# A nanobody against an ester cyclase

Our target was an ester cyclase from the PVC group of bacteria. The site combined a helical face near its N-terminus with a neighbouring strand.

Target sequence: MSEANKALVRRYYAEAMGDLSGIGQLVTNTFVDHHMPPDLPPGPEGVRRFFKDVLGGIFSGLKIEIEFMLAEGDKVDCHFVVTVKHIGDFGDIKARGNVIHLPAISTFRIENGKLAEAWEIYDKDSLLQQMRA

Starting nanobody: QVQLQESGGGLVQAGGSLRLSCAASGRINGLSEMGWYRQAPGKERELVATIVGDFVIEYADSVRGRFTIARDNAKNTVYLQMNSLNPEDTAVYYCNALFYSSSSPEPADYWGQGTQVTVSS

Here is the predicted structure of the unmutated complex.
Amino acid sequence: MSEANKALVRRYYAEAMGDLSGIGQLVTNTFVDHHMPPDLPPGPEGVRRFFKDVLGGIFSGLKIEIEFMLAEGDKVDCHFVVTVKHIGDFGDIKARGNVIHLPAISTFRIENGKLAEAWEIYDKDSLLQQMRA
Amino acid sequence: QVQLQESGGGLVQAGGSLRLSCAASGRINGLSEMGWYRQAPGKERELVATIVGDFVIEYADSVRGRFTIARDNAKNTVYLQMNSLNPEDTAVYYCNALFYSSSSPEPADYWGQGTQVTVSS
């Protein structure tokens, strides 16, 4: 069970970095990530809009390296580094093609073999410093 | 219907390097994840490295910085470059592949027969 839940998280990130065509098999129709913009719809549509439209306008994804995962019960906690290229303006910060390495932690709740809920933590100061470098 | 063929194992002195390969053949549609696991005598099989698509990589702590996983999707092949080998890396290394399809509730899980890596002091 915990290995299957970890595999689900790996697939989610692969879809996030890819074309999102398989995301409907990975998240529930009521899926909520508490750190996505609150005006996005729940479920696969919200995920698609977030990665394609919100993040995709600013970053081009390159790689995710998982440092480790902890799984217990219906939760998976994932520590990782995401590598992206800065391709679109973010507020007053102009894109200059910088490659950004951003450590992050996501926690997921799994329900019936799909991701149902997520929480995110990342170092925003480090992100902004790398974008301005 | 999927066959996984490992190669590249052998005997090497501590500090040396080996490169493992695993080629997937047969009905490979839906191939999601490829990776390497290892089992030393008297130990449980443990994750060494996985790669999902071209983008998501995970390493065991004991090999991070020394081992590199890479995937050639045109050849349906995954590689494990193993550098700075030490005797604790001695194990049988197994290739693993996971397949997902929209027509099945469970992924198909395939394993190679394993390749021996022996690191002498």
């Amino acid at each position: 069970m915990s290995e299957a839940n970890k595999a689900l998280v790996r697939r989610y990130y692969a879809e996030a970095m890819g074309d999102l065509s398989g995301i409907g098999q990975l998240v529930t129709n009521t899926f909520v990530d508490h750190h996505m913009p609150p005006d996005l719809p729940p479920g696969p549509e919200g995920v698609r809009r977030f990665f394609k439209d919100v993040l995709g306008g600013i970053f081009s994804g390159l790689k995710i390296e998982i440092e480790f995962m902890l799984a217990e019960g219906d939760k998976v906690d994932c520590h990782f580094v995401v590598t992206v290229k800065h391709i679109g303006d973010f507020g007053d910060i102009k894109a200059r093609g910088n490659v950004i390495h951003l450590p992050a932690i996501s926690t997921f709740r799994i329900e019936n073999g799909k991701l149902a809920e997520a929480w995110e933590i990342y170092d925003k100061d480090s992100l902004l410093q790398q974008m301005r470098a | 219907q999927v066959q996984l063929q490992e190669s590249g194992g052998g005997l090497v002195q501590a500090g040396g390097s080996l490169r493992l390969s695993c080629a997937a053949s047969g009905r490979i549609n839906g191939l999601s994840e490829m990776g390497w696991y290892r089992q030393a005598p008297g130990k449980e099989r443990e994750l060494v490295a996985t790669i999902v698509g071209d983008f998501v990589i995970e390493y065991a702590d004991s090999v991070r910085g020394r081992f590199t996983i890479a995937r050639d999707n045109a050849k349906n092949t995954v590689y494990l470059q193993m550098n700075s080998l030490n005797p604790e890396d001695t194990a049988v290394y197994y290739c693993n592949a996971l397949f997902y399809s929209s027509s099945s509730p469970e992924p198909a899980d395939y394993w190679g027969q394993g390749t021996q890596v022996t690191v002498s002091s």

Numbering runs sequentially along each chain rather than by an antibody scheme. Every structure and change in binding here was computed, not measured.

At the outset, the binder's CDR2 loop paired its backbone with target Ile64 and Ile66. Binder Glu33 and Glu58 formed salt bridges with target Arg10, and framework Arg64 formed one with target Glu65. Each step mutated the best design so far, the parent sequence.

## Leucine 31 to methionine, serine 32 to asparagine, tyrosine 100 to tryptophan

Binder Leu31 had no steady contact, Ser32 grazed target Arg11, and Tyr100 leaned on that arginine. Carrying these mutations, the binder was probably stronger, and it became the parent sequence.

Met31 reached target Ala14 and Glu15, Trp100 stayed on target Arg11, and Asn32 made no lasting contact. Binder Phe55 also gained target Ala14 and Gly18. Fuller coverage of the helix may have helped, though no single mutation could claim the credit.

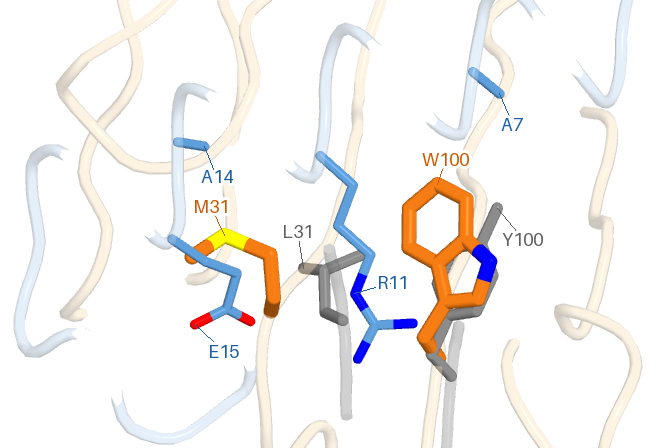
Tyrosine 100 to tryptophan and leucine 31 to methionine near target Arg11, Ala14 and Glu15, with old side chains gray, new ones orange and target residues blue. Each close-up shows one of several predicted models, with close polar atoms joined by dashes; the description keeps to bonds found in a majority of the models.

## Glutamate 33 to serine, serine 102 to phenylalanine

Binder Glu33 held its salt bridge to target Arg10, while Ser102 brushed target Gln25. The mutations severely compromised predicted affinity.

No reliable pose emerged. Serine cannot supply glutamate's charge, a plausible cause, although the bulky phenylalanine may have contributed.

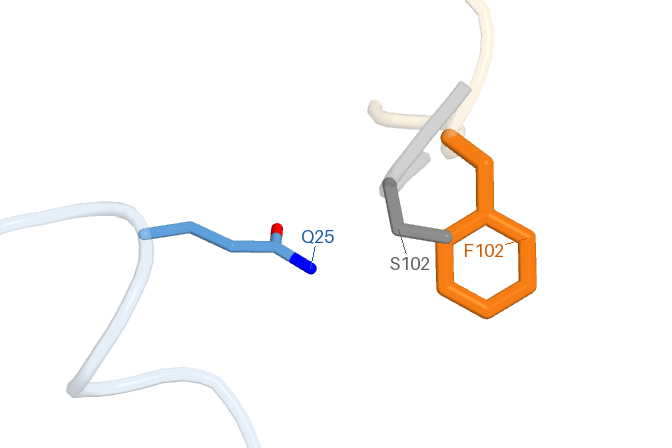
Serine 102 to phenylalanine near target Gln25, overlaid on the parent's pose.

## Phenylalanine 55 to tryptophan, alanine 108 to aspartate

Binder Phe55 covered target Ala14, Met17 and Gly18, with a backbone hydrogen bond to target Ile64; Ala108 had no steady partner. These mutations were predicted to benefit binding, and both were carried forward.

Trp55 kept those contacts, Asp108 made none, and binder Thr50 settled against target Arg10. Small residues like alanine and glycine leave room that a larger ring perhaps filled better.

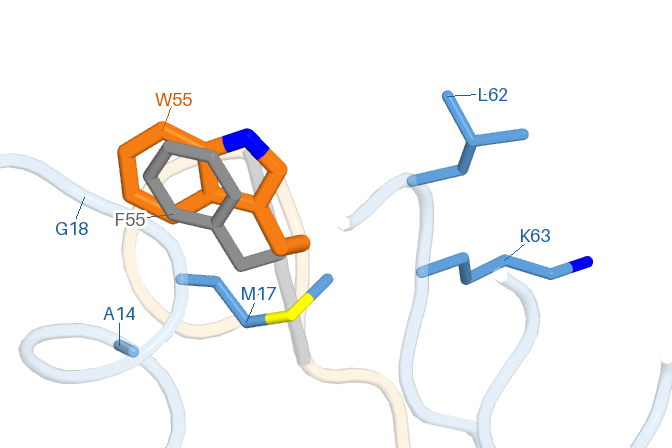
Phenylalanine 55 to tryptophan beside target Ala14, Met17 and Gly18.

## Glycine 30 to serine, aspartate 109 to serine

Neither binder residue touched the target consistently. The variant was a stronger predicted binder and became the parent sequence.

The serines made no steady contacts either, so any effect was presumably indirect. Binder Trp55 gained a hydrogen bond to the backbone of target Ala14, Trp100 reached target Leu8, and Glu106 met target Ala4, while Val56 left target Ile66.

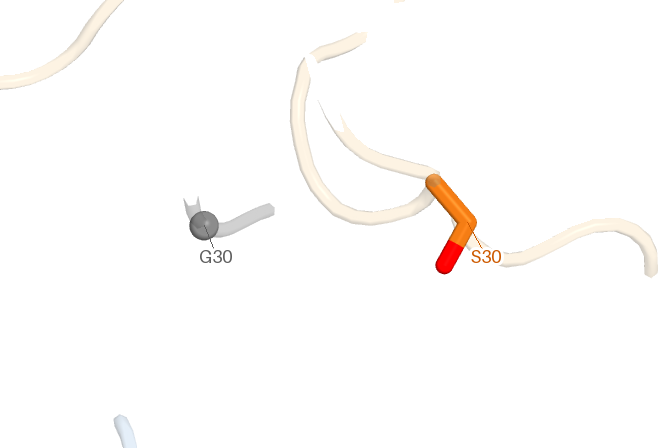
Glycine 30 to serine, with the old binder overlaid on the new pose and no target residue close enough to draw.

## Valine 52 to glycine, tryptophan 55 to histidine, leucine 98 to phenylalanine

Binder Val52 and Trp55 both rested on target Ala14, and Leu98 skimmed target Ala7. Under these mutations, predicted affinity went down sharply.

The complex could not be modelled with confidence. Shrinking two side chains may have stripped nonpolar cover from the helix.

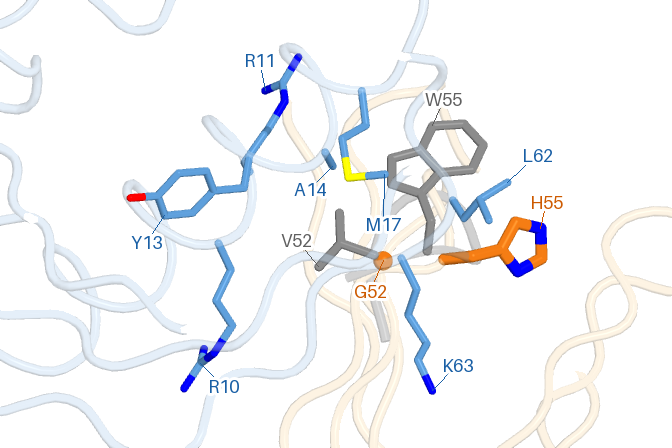
Tryptophan 55 to histidine and valine 52 to glycine near target Ala14 and Met17, overlaid on the parent's pose.

## Tyrosine 59 to alanine, tryptophan 100 to valine, proline 105 to isoleucine

Binder Tyr59 lay against target Glu65, Trp100 spanned target Ala7, Leu8 and Arg11, and Pro105 grazed target Asn112 and Gly113. Carrying these mutations, the binder was probably much weaker.

Ala59 lost target Glu65, Val100 lost target Arg11, and Ile105 made only glancing contacts. The aromatic rings had likely provided reach that small side chains lacked.

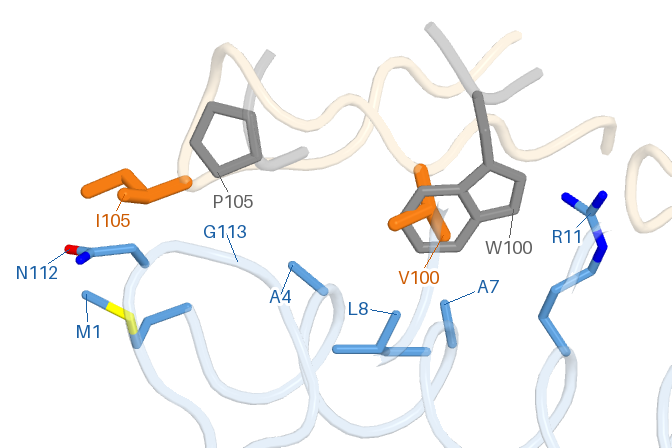
Tryptophan 100 to valine and proline 105 to isoleucine near target Ala4, Ala7, Leu8 and Arg11.

## Tryptophan 55 to proline, isoleucine 57 to threonine, glutamate 58 to isoleucine

Binder Trp55 covered the helix's end, Ile57 paired with the target strand, and Glu58 bridged to target Arg10. The mutations badly compromised computed affinity.

Strand pairing survived, but Pro55 gave up target Ala14 and Gly18, and Ile58 lost the salt bridge. Backbone bonds alone apparently could not compensate.

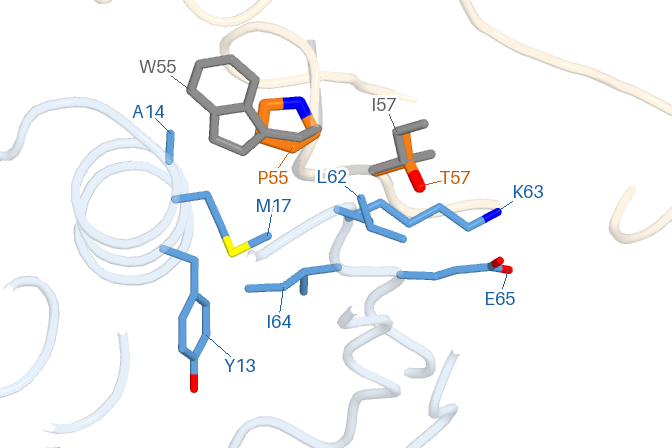
Tryptophan 55 to proline and isoleucine 57 to threonine near target Met17, Lys63 and Ile64.

## Tyrosine 59 to phenylalanine, proline 105 to leucine

Binder Tyr59 rested on target Glu65, and Pro105 lightly touched target Asn112 and Gly113. These mutations were predicted to be detrimental to binding.

Phe59 kept target Glu65, and Leu105 sat against target Asn112. The contacts did not explain the decline.

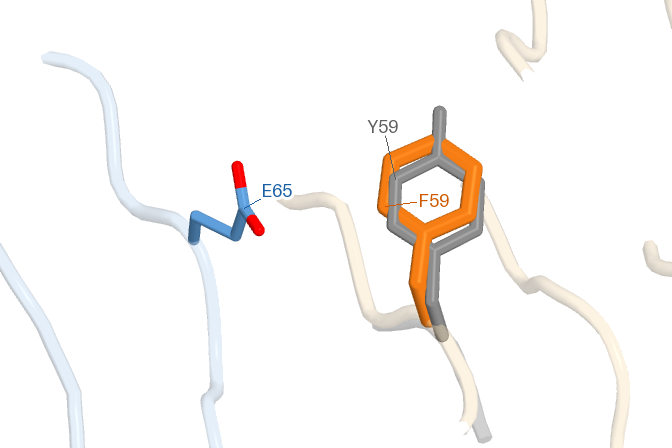
Tyrosine 59 to phenylalanine beside target Glu65.

## Valine 56 to proline, tyrosine 59 to phenylalanine, glutamate 106 to threonine

Binder Val56 nestled among target Arg10, Tyr13, Ala14 and Ile64. Tyr59 touched target Glu65, and Glu106 touched target Met1 and Ala4. This variant was a weaker predicted binder than the parent sequence.

Pro56 and Phe59 made only faint contact, and Thr106 kept just target Ala4. Both backbone bonds to target Ile64 disappeared, suggesting that proline's rigid ring distorted the pairing.

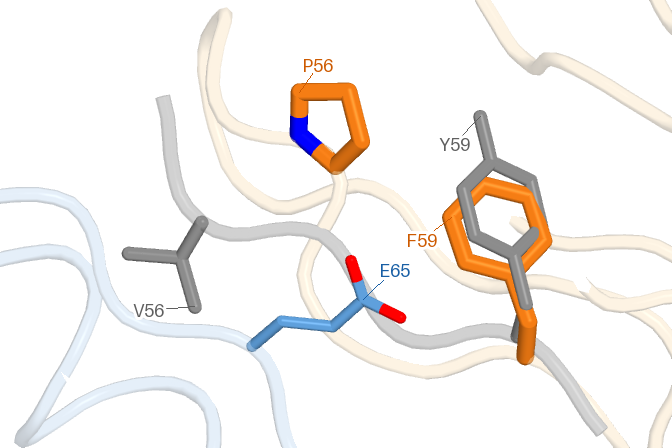
Valine 56 to proline and tyrosine 59 to phenylalanine near target Glu65, with the old binder overlaid on the new pose.

## Valine 52 to histidine, leucine 98 to isoleucine

Binder Val52 sat on target Ala14, with Leu98 just reaching target Ala7. Under these mutations, modelled affinity fell steeply.

Ile98 still only brushed target Ala7. His52 added target Arg11, but binder Trp55 lost its hydrogen bond to target Ala14, and CDR3 lost target Ala4 and Leu8. Histidine may have fitted poorly where a compact, nonpolar valine had sat.

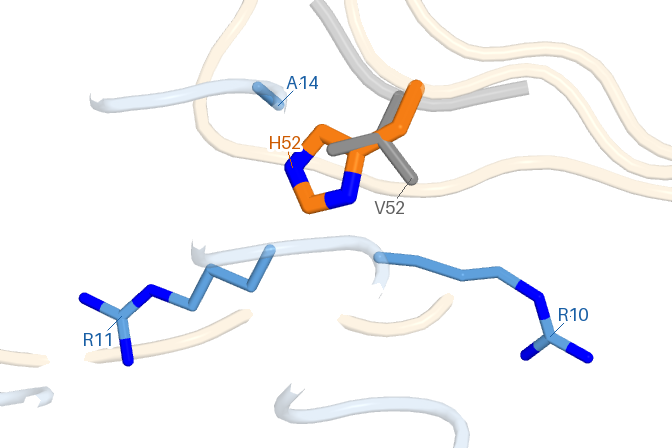
Valine 52 to histidine near target Arg10, Arg11 and Ala14.

## Valine 56 to threonine, isoleucine 57 to glutamate, leucine 98 to proline

Binder Val56 lay between the target's helix and strand, Ile57 paired with that strand, and Leu98 grazed target Ala7. Carrying these mutations, the binder was probably far weaker.

There was no trustworthy pose. Added polarity in CDR2 could have been costly, as could a proline disturbing the nanobody's fold.

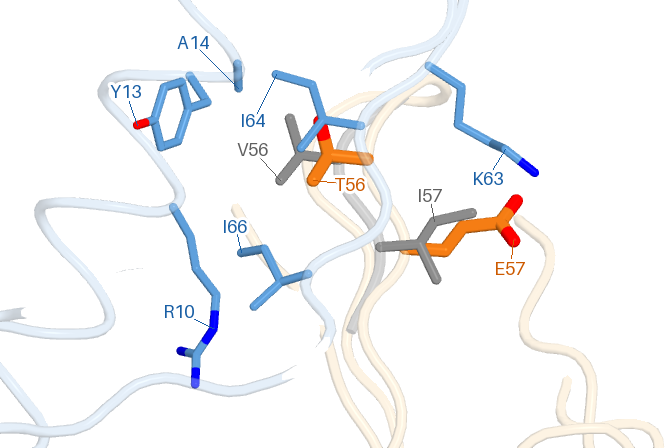
Valine 56 to threonine and isoleucine 57 to glutamate near target Tyr13, Ile64 and Ile66, overlaid on the parent's pose.

## Isoleucine 57 to asparagine, tyrosine 59 to alanine

Binder Ile57 made backbone bonds to target Ile64 and Ile66, and Tyr59 leaned on target Glu65. The mutations greatly reduced predicted affinity.

The binder's placement was again uncertain. Asparagine and alanine favor strand geometry less than the residues they replaced, which perhaps loosened the pairing.

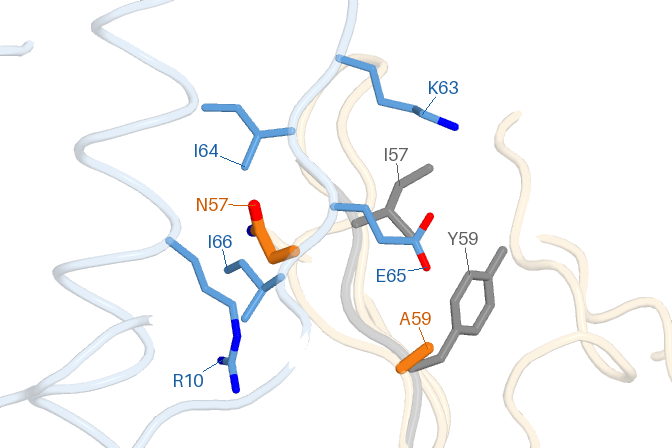
Isoleucine 57 to asparagine and tyrosine 59 to alanine near target Ile64, Glu65 and Ile66, overlaid on the parent's pose.

## Methionine 31 to arginine, glutamate 33 to tyrosine

Binder Met31 touched target Ala14 and Glu15, while Glu33 engaged target Arg10. These mutations were predicted to be highly detrimental.

Arg31 formed salt bridges with target Glu15 and Asp19 and a hydrogen bond with target Ser21, but Tyr33 had no steady partner. The new bonds seemingly could not replace the bridge to target Arg10.

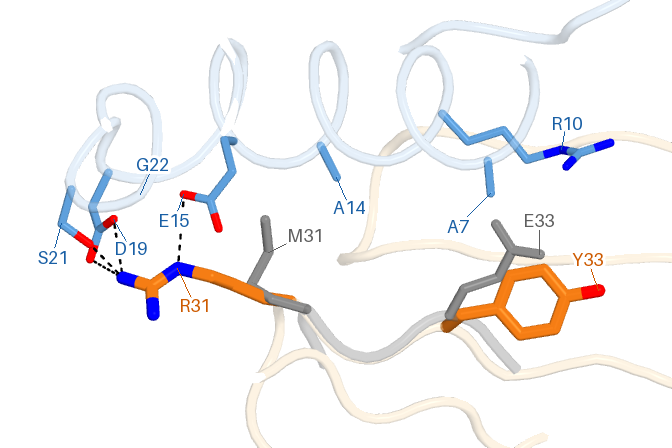
Methionine 31 to arginine and glutamate 33 to tyrosine near target Arg10, Glu15, Asp19 and Ser21.

## Glutamate 33 to leucine, isoleucine 57 to valine, proline 105 to lysine

Binder Glu33 bridged to target Arg10, Ile57 paired with the strand, and Pro105 skimmed target Asn112 and Gly113. The variant was a much weaker predicted binder.

Val57 preserved the pairing, and Lys105 met target Asn112. Leu33 still touched target Arg10, but without a charge. All three replacements of Glu33 thus pointed to the salt bridge, though none was tested alone.

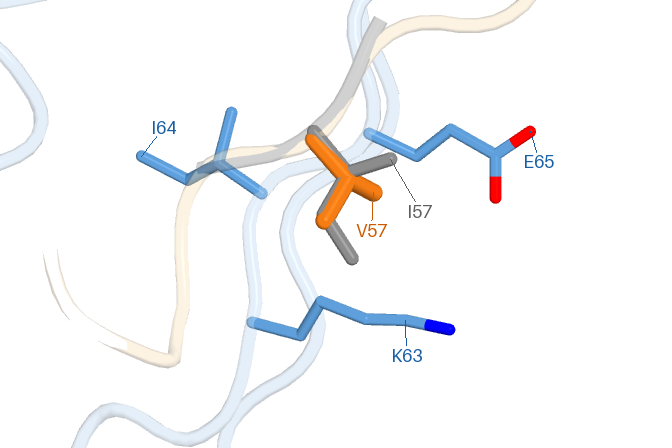
Isoleucine 57 to valine beside target Lys63, Ile64 and Glu65.

## Threonine 50 to proline, glutamate 58 to tryptophan, leucine 98 to methionine

Binder Thr50 and Glu58 both contacted target Arg10, Glu58 also touched target Ile66, and Leu98 brushed target Ala7. Under these mutations, computed affinity dropped markedly.

Pro50 kept target Arg10, Met98 settled on target Ala7, and Trp58 hydrogen-bonded to the backbone of target Glu67. Losing the salt bridge, along with binder Trp55's backbone bond to target Ile64, probably outweighed the gains.

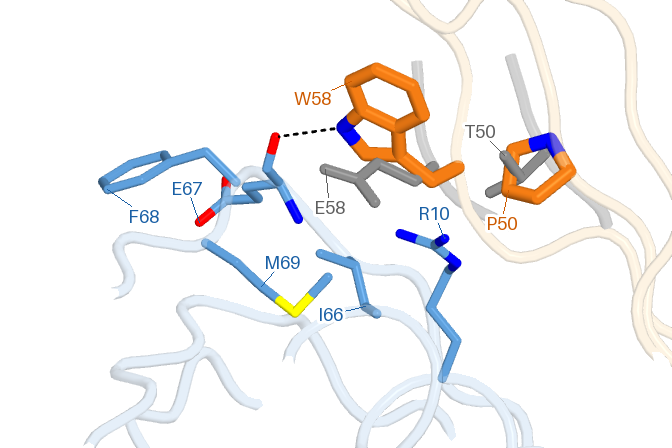
Glutamate 58 to tryptophan and threonine 50 to proline near target Arg10, Ile66 and Glu67.

## Valine 52 to asparagine, glycine 53 to tyrosine

Binder Val52 rested on target Ala14, which Gly53 only grazed. Carrying these mutations, the binder was probably much weaker.

No dependable pose was found. Asparagine may have been too polar here, or tyrosine too large for the loop.

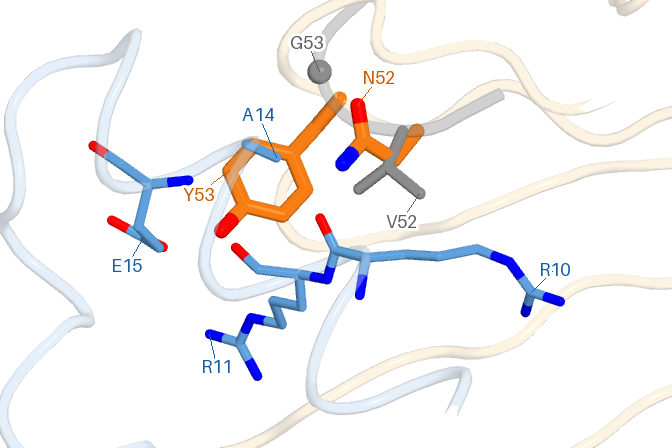
Glycine 53 to tyrosine and valine 52 to asparagine near target Arg11 and Ala14, overlaid on the parent's pose.

## The design and its interface

The best design came from the fourth step and carried Ser30, Met31, Asn32, Trp55, Trp100, Asp108 and Ser109. It was predicted to bind far better than the starting nanobody, with a confidently modelled interface.

Final nanobody: QVQLQESGGGLVQAGGSLRLSCAASGRINSMNEMGWYRQAPGKERELVATIVGDWVIEYADSVRGRFTIARDNAKNTVYLQMNSLNPEDTAVYYCNALFWSSSSPEPDSYWGQGTQVTVSS

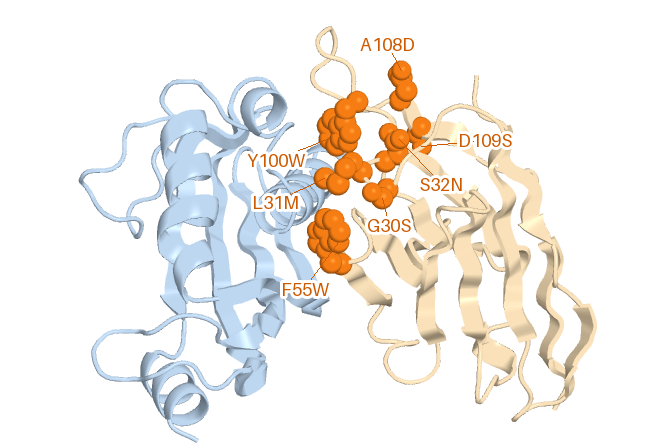
The final complex, with the target pale blue, the binder pale orange and side chains that differ from the start as orange spheres.

So what did this target want? Because mutations came in groups, each preference remained an inference. The predictions favored glutamates at binder positions 33 and 58 around target Arg10, compact nonpolar valines at 52 and 56 against the helix, and methionine at 31 beside them. They favored broad tryptophan rings at 55, over target Ala14, Met17 and Gly18, and at 100, over target Ala7, Leu8 and Arg11.

Along the strand, they favored binder Ile57 pairing with target Ile64 and Ile66, with binder Tyr59 and Arg64 meeting target Glu65. They disfavored removing either glutamate's charge, shrinking the aromatic rings, and putting prolines or polar side chains in place of CDR2's nonpolar residues, even when new contacts appeared elsewhere.